# A helical minibinder for a tetratricopeptide repeat protein

The starting design is a 92-residue minibinder whose two helices, joined by a loop, lie against a tetratricopeptide repeat-containing protein from Flavobacteriales.

Target: MVALATAYQNANDWNSAIATWNKITAILPDWAPAYYSIGYANQSAKNNDAAKTAYEQYITKVKPEEVDAAKQNLAYAYFFVAFLDKDTNPEKAKQYVAKSLQYDGSNQDALNLSKSLMN

Starting design: SARERRRRALERQLEELEGMLGYVQPAFAKAEANARRMFAAARGQPISGKKRRQLRELERELLRDLNRRDSAIVRELEEEIEETRRQLARLS

Computed backbone of the complex, before any changes:
Amino acid sequence: MVALATAYQNANDWNSAIATWNKITAILPDWAPAYYSIGYANQSAKNNDAAKTAYEQYITKVKPEEVDAAKQNLAYAYFFVAFLDKDTNPEKAKQYVAKSLQYDGSNQDALNLSKSLMN
Amino acid sequence: SARERRRRALERQLEELEGMLGYVQPAFAKAEANARRMFAAARGQPISGKKRRQLRELERELLRDLNRRDSAIVRELEEEIEETRRQLARLS
Repeated sequence: MVALATAYQNANDWNSAIATWNKITAILPDWAPAYYSIGYANQSAKNNDAAKTAYEQYITKVKPEEVDAAKQNLAYAYFFVAFLDKDTNPEKAKQYVAKSLQYDGSNQDALNLSKSLMN
Repeated sequence: SARERRRRALERQLEELEGMLGYVQPAFAKAEANARRMFAAARGQPISGKKRRQLRELERELLRDLNRRDSAIVRELEEEIEETRRQLARLS
């Protein structure tokens, strides 16, 4: 049923959220939380390359005075980028997972990734 | 009988369509609420009057487009429900 497939697709419409955030960042290019939201939406839509790009934008847009409030999101953004780059750019992945652990030293996935990159 | 099998098939179809309508309307309302929250957060930033106007115009456009899309889906489902009910009435 075409109507059923269309209804389910629109009910979980990550593409609409991505389009909305992208338009907002055109107006507010320095508002870091928008880029984190784009990363999360793209990751949820299985668009890993776009998610990585957005999380890297988030990392550059977080201002020094915002870091303390953003620690958990920074930790995740650094981890996600490191995980995607682990095979193709292992030196960047090592640097990024170290930053991730600096912001959240207890994330088991980041700890596992760090360990795997040193062996 | 063939007539009875046809009637049961239409009854199952009606249940599916009504269930789908009951599923998508809350989901559409949630998507609208999320969009409104995104724009409220953006307007909470220290921004110029020009950027605030741009955000308001963008919000109006996007919500209109979402409502048009969502209303079309609901209308299609309602039309299918009505047609299914008409077919059931012809079997009675």

All structures and binding changes here are computed, and none is confirmed by experiment. Target residues are always labelled as such; the rest are the binder's.

On helix 1, Met20, Tyr23, Val24 and Ala27 cover target Leu4, Ala7, Tyr8 and Ala11. Met38 and Phe39 meet target Thr20, while Ala41 and Ala42 face target Trp31. Helix 2 runs back from target Ile27 to target Asn10. Each mutant is made from the running best, initially this design.

## 1. Y23L/I47Y/I73L

Problem: Should we expect Y23L/I47Y/I73L to boost binding?

Solution: No, expect a decline. Beforehand, Tyr23 rests on target Tyr8 and Ala11, Ile73 meets target Ala7 and Asn10, and loop residue Ile47 grazes target Leu28. The mutant cannot be placed reliably, leaving the cause open.

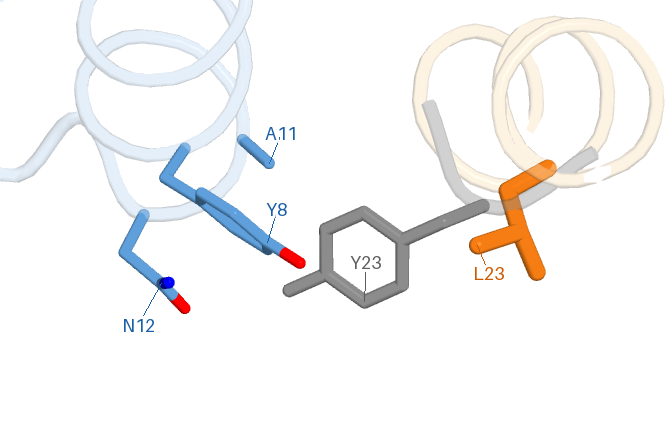
Y23L overlaid on the earlier pose, with the old side chain gray, the new orange, and target Tyr8, Ala11 and Asn12 blue. In every panel, a dashed line is a polar contact in that particular model; the description keeps to bonds found in a majority of the models.

## 2. A41N/L55K

Problem: Does A41N/L55K weaken or strengthen binding?

Solution: It weakens predicted binding. Ala41 and Leu55 contact target Trp31 and target Ile24 and Ile27, respectively. No dependable pose emerges, but polar replacements plausibly suit these hydrophobic partners poorly.

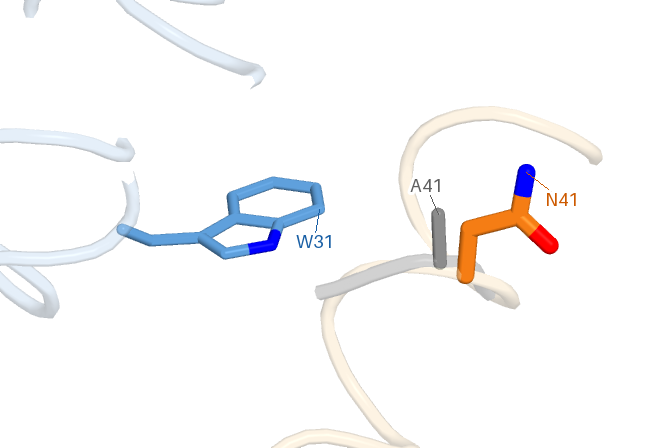
A41N overlaid on the earlier pose, beside target Trp31.

## 3. A35L/L66E

Problem: Is A35L/L66E a good or bad idea for binding?

Solution: A good idea: predicted affinity rises, and this becomes the running best. On helix 1, Leu35 reaches target Thr20, which alanine misses, perhaps filling a gap. Glu66 gives up leucine's faint touch on target Ser16. Elsewhere, Tyr23 gains a hydrogen bond to target Asn12, and Leu55 leaves target Ile24. Neither replacement earns sole credit.

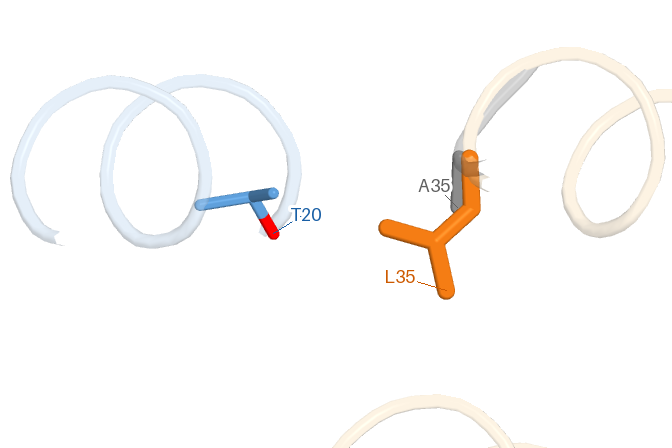
A35L beside target Thr20.

## 4. L55M/E80F

Problem: Is L55M/E80F bad news for binding?

Solution: Yes, modelled binding suffers. On helix 2, Met55 keeps target Ile27 and Leu28 and adds target Ile24, while Phe80 loses glutamate's marginal contact with target Met1. Packing also grows elsewhere, so contacts do not explain the decline.

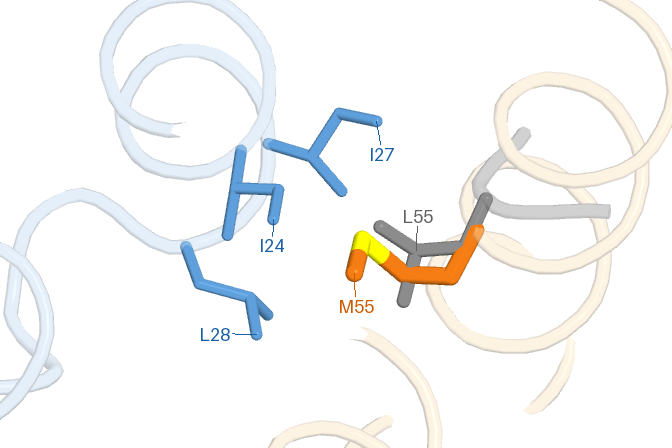
L55M with target Ile24, Ile27 and Leu28.

## 5. M38A/A42I

Problem: Would you expect M38A/A42I to destabilise the complex?

Solution: Yes, severe destabilisation is predicted. In the running best, Met38 spans target Thr20, Trp21 and Ile24, and Ala42 lies against target Trp31. Branched isoleucine may crowd that ring, though the mutant's placement is uncertain.

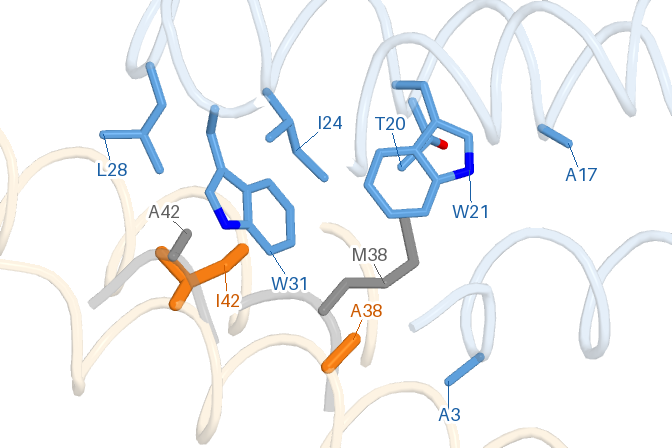
M38A/A42I with target Thr20, Trp21, Ile24, Trp31 and neighbours.

## 6. M38L/L55V

Problem: Should M38L/L55V improve binding?

Solution: No, expect a steep decline. Both replacements stay hydrophobic, so shape may matter: leucine branches where Met38 meets target Trp21, and valine may fall short of target Ile27 and Leu28. The new contacts are unresolved.

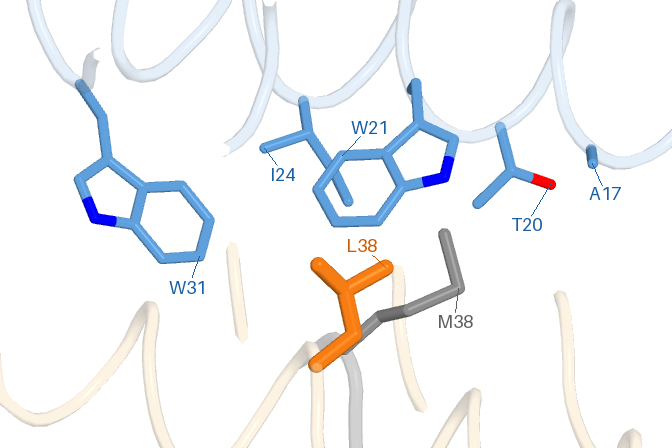
M38L with target Ala17, Thr20, Trp21, Ile24 and Trp31.

## 7. L55V/L58A

Problem: Does L55V/L58A strengthen or weaken binding?

Solution: It greatly weakens predicted binding. Leu55 covers target Ile27 and Leu28, and Leu58 lies along target Lys23. Shortening both probably strips packing from helix 2, although no trustworthy pose confirms this.

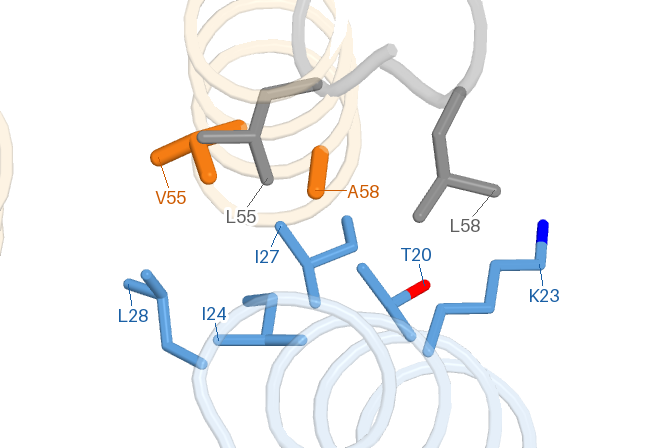
L55V/L58A with target Thr20, Lys23, Ile24, Ile27 and Leu28.

## 8. E16N/A42F/E80F

Problem: E16N/A42F/E80F: good or bad idea?

Solution: Bad for predicted binding, which drops sharply. Glu16 and Glu80 only skim target Leu4 and Met1, whereas Ala42 sits on target Trp31. The mutant's arrangement is unclear, but bulk at 42 is again a suspect.

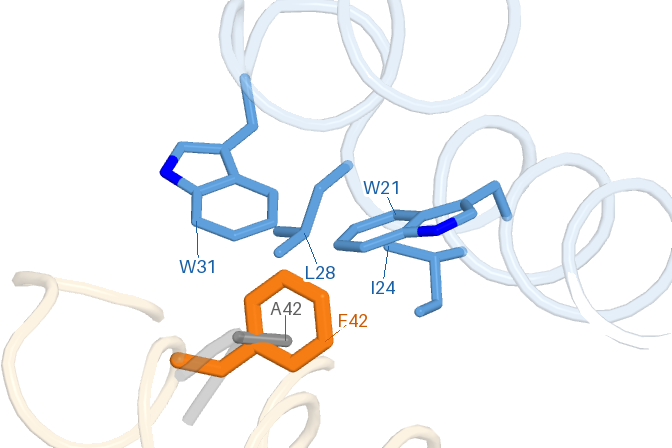
A42F with target Trp21, Ile24, Leu28 and Trp31.

## 9. K51Y/E76Y

Problem: Does K51Y/E76Y spell trouble for binding?

Solution: Yes, computed binding suffers. Tyr51 keeps lysine's contact with target Ile27, but Tyr76 loses glutamate's with target Ala3. The binder shifts and Tyr23 loses its hydrogen bond, so the rings seem to cost more than they contribute.

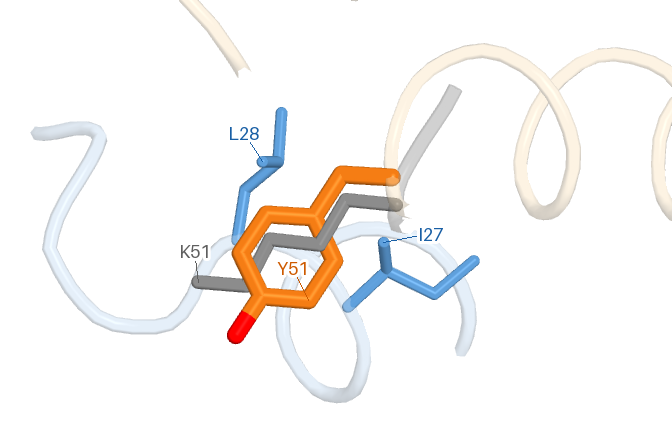
K51Y with target Ile27 and Leu28.

## 10. R69W/E76Q

Problem: Would R69W/E76Q destabilise the complex?

Solution: Yes, that is the prediction. Trp69 trades arginine's partner, target Asn10, for target Tyr8, Gln9 and Asn12, while Gln76 releases target Ala3. The binder shifts, perhaps to accommodate the ring: helix 1 gains contacts with target Met1, Val2 and Thr6 but loses others with target Leu4, Ala7 and Asn12.

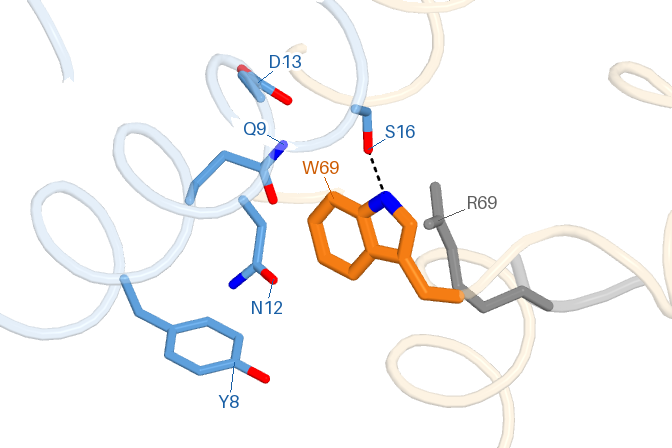
R69W with target Tyr8, Gln9, Asn12, Asp13 and Ser16, the old binder overlaid on the new pose.

## 11. R69A/E80M

Problem: Should we expect a boost from R69A/E80M?

Solution: No, expect about the same binding. The replacements let go of target Asn10 and Met1, and the shifted helix 1 loses contacts with target Leu4, Ala7 and Asn12. Why these losses cost so little is unclear.

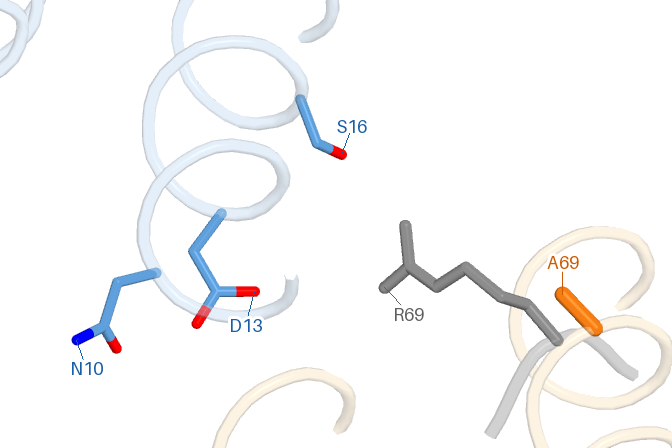
R69A with target Asn10, Asp13 and Ser16.

## 12. F28E/L58D

Problem: Does F28E/L58D weaken or strengthen binding?

Solution: It weakens modelled binding drastically. Phe28 brushes target Asn10 and Ala11, and Leu58 leans on target Lys23. The mutant has no reliable pose, but position 58 may need to cover lysine's hydrocarbon stem rather than match its charge.

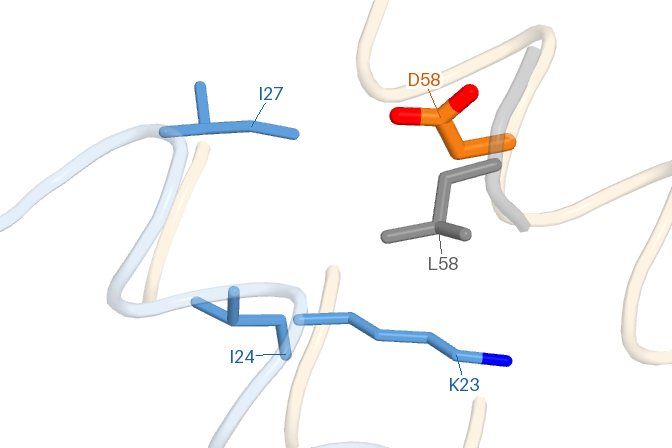
L58D overlaid on the earlier pose, with target Lys23, Ile24 and Ile27.

## 13. L35V/I47Y

Problem: Is L35V/I47Y a good or bad move?

Solution: A bad one for predicted binding, which plunges. Valine may lack Leu35's reach to target Thr20, or tyrosine may fit poorly where Ile47 grazes target Leu28. With the placement uncertain, both remain possible.

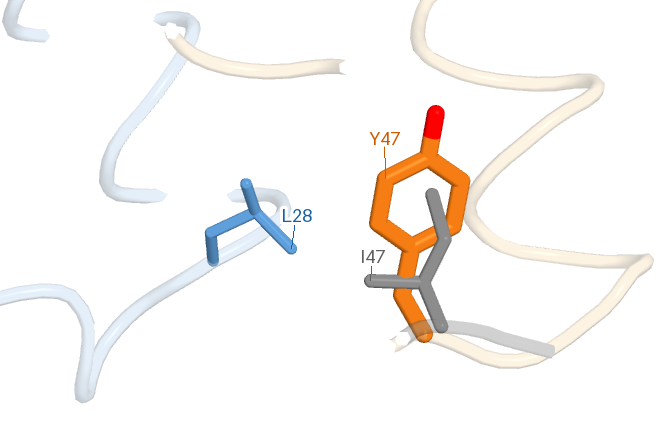
I47Y beside target Leu28.

## 14. L55N/L62H

Problem: Is L55N/L62H bad news for binding?

Solution: Yes, predicted binding suffers heavily. Leu55 covers target Ile27 and Leu28, and Leu62 covers target Thr20. The new contacts are unknown, but burying polar groups there is probably costly.

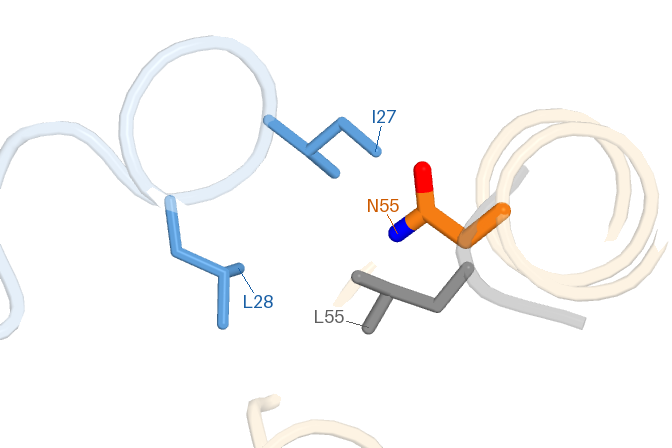
L55N overlaid on the earlier pose, with target Ile27 and Leu28.

## 15. M20A/M38A

Problem: Would you expect M20A/M38A to destabilise the complex?

Solution: No, stabilisation is predicted, and this becomes the running best. Ala20 keeps target Leu4 and adds target Tyr8, while Ala38 retains only target Trp21. Phe28 settles onto target Asn10, and Arg69 gains a hydrogen bond to that residue and a salt bridge with target Asp13. Smaller side chains may let the helices seat better. This also points toward A42I as the difficulty in mutant 5.

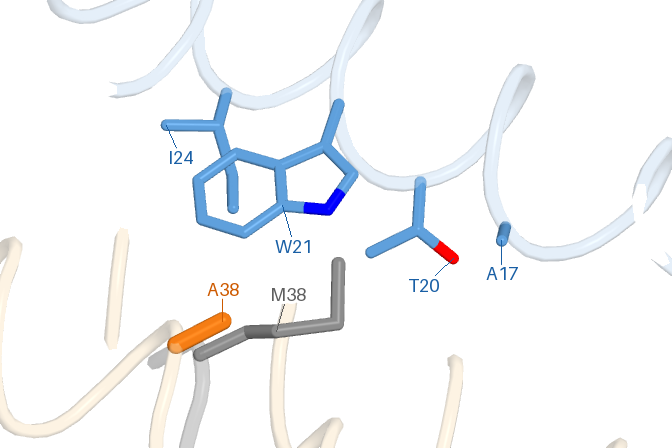
M38A with target Ala17, Thr20, Trp21 and Ile24.

## 16. E16R/L62V/N67S

Problem: Should we expect E16R/L62V/N67S to boost binding?

Solution: Yes, a boost is predicted, making this the running best. Arg16 lies against target Leu4, which glutamate only skims, possibly thanks to its longer stem. Val62 keeps leucine's contact with target Thr20, and position 67 still has no lasting partner. Their contributions cannot be separated.

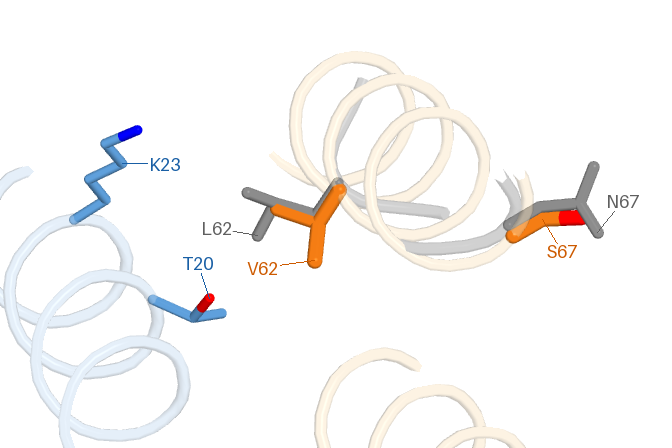
L62V/N67S with target Thr20 and Lys23.

## 17. I47K/Q54W

Problem: Does I47K/Q54W weaken or strengthen binding?

Solution: It greatly weakens predicted binding. Lys47 loses isoleucine's light touch on target Leu28. Trp54 keeps glutamine's partner, target Ile27, and adds target Met1 and Lys23, but in a different pose, suggesting that the earlier fit is disrupted.

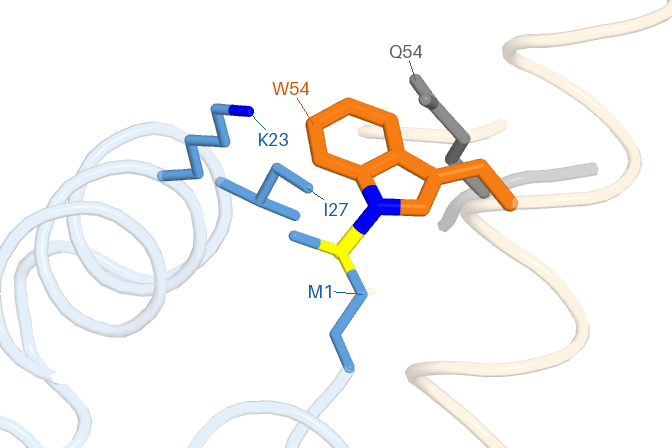
Q54W with target Met1, Lys23 and Ile27, the old binder overlaid on the new pose.

## What this target wants

The overall best is mutant 16, carrying E16R/M20A/A35L/M38A/L62V/L66E/N67S. Its interface is confidently modelled, and it is predicted to bind far better than the start.

Final design: SARERRRRALERQLERLEGALGYVQPAFAKAEANLRRAFAAARGQPISGKKRRQLRELEREVLRDESRRDSAIVRELEEEIEETRRQLARLS

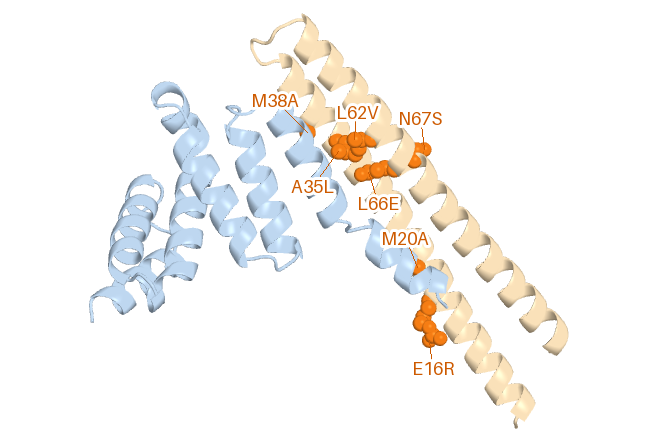
The final complex, with the target pale blue, the binder pale orange and side chains that differ from the start as orange spheres.

The predictions favor a closely fitted, mostly hydrophobic face, though each preference is inferred from grouped replacements. On helix 1, they favor alanine at 20, 38, 41 and 42 against target Tyr8, Trp21 and Trp31, with larger Leu35 and Phe39 around target Thr20. On helix 2, they favor leucines at 55 and 58 over target Lys23, Ile24, Ile27 and Leu28, and an aliphatic residue at 62.

Arg16 adds packing on target Leu4. Tyr23 and Arg69 supply polar links to target Asn10, Asn12, Asp13 and Ser16, although Arg69 appears dispensable in an earlier background.

The predictions discourage bulk at 42, polar or shortened side chains at 55 and 58, and new aromatic rings that may displace the binder. Extra contacts alone do not ensure better predicted binding.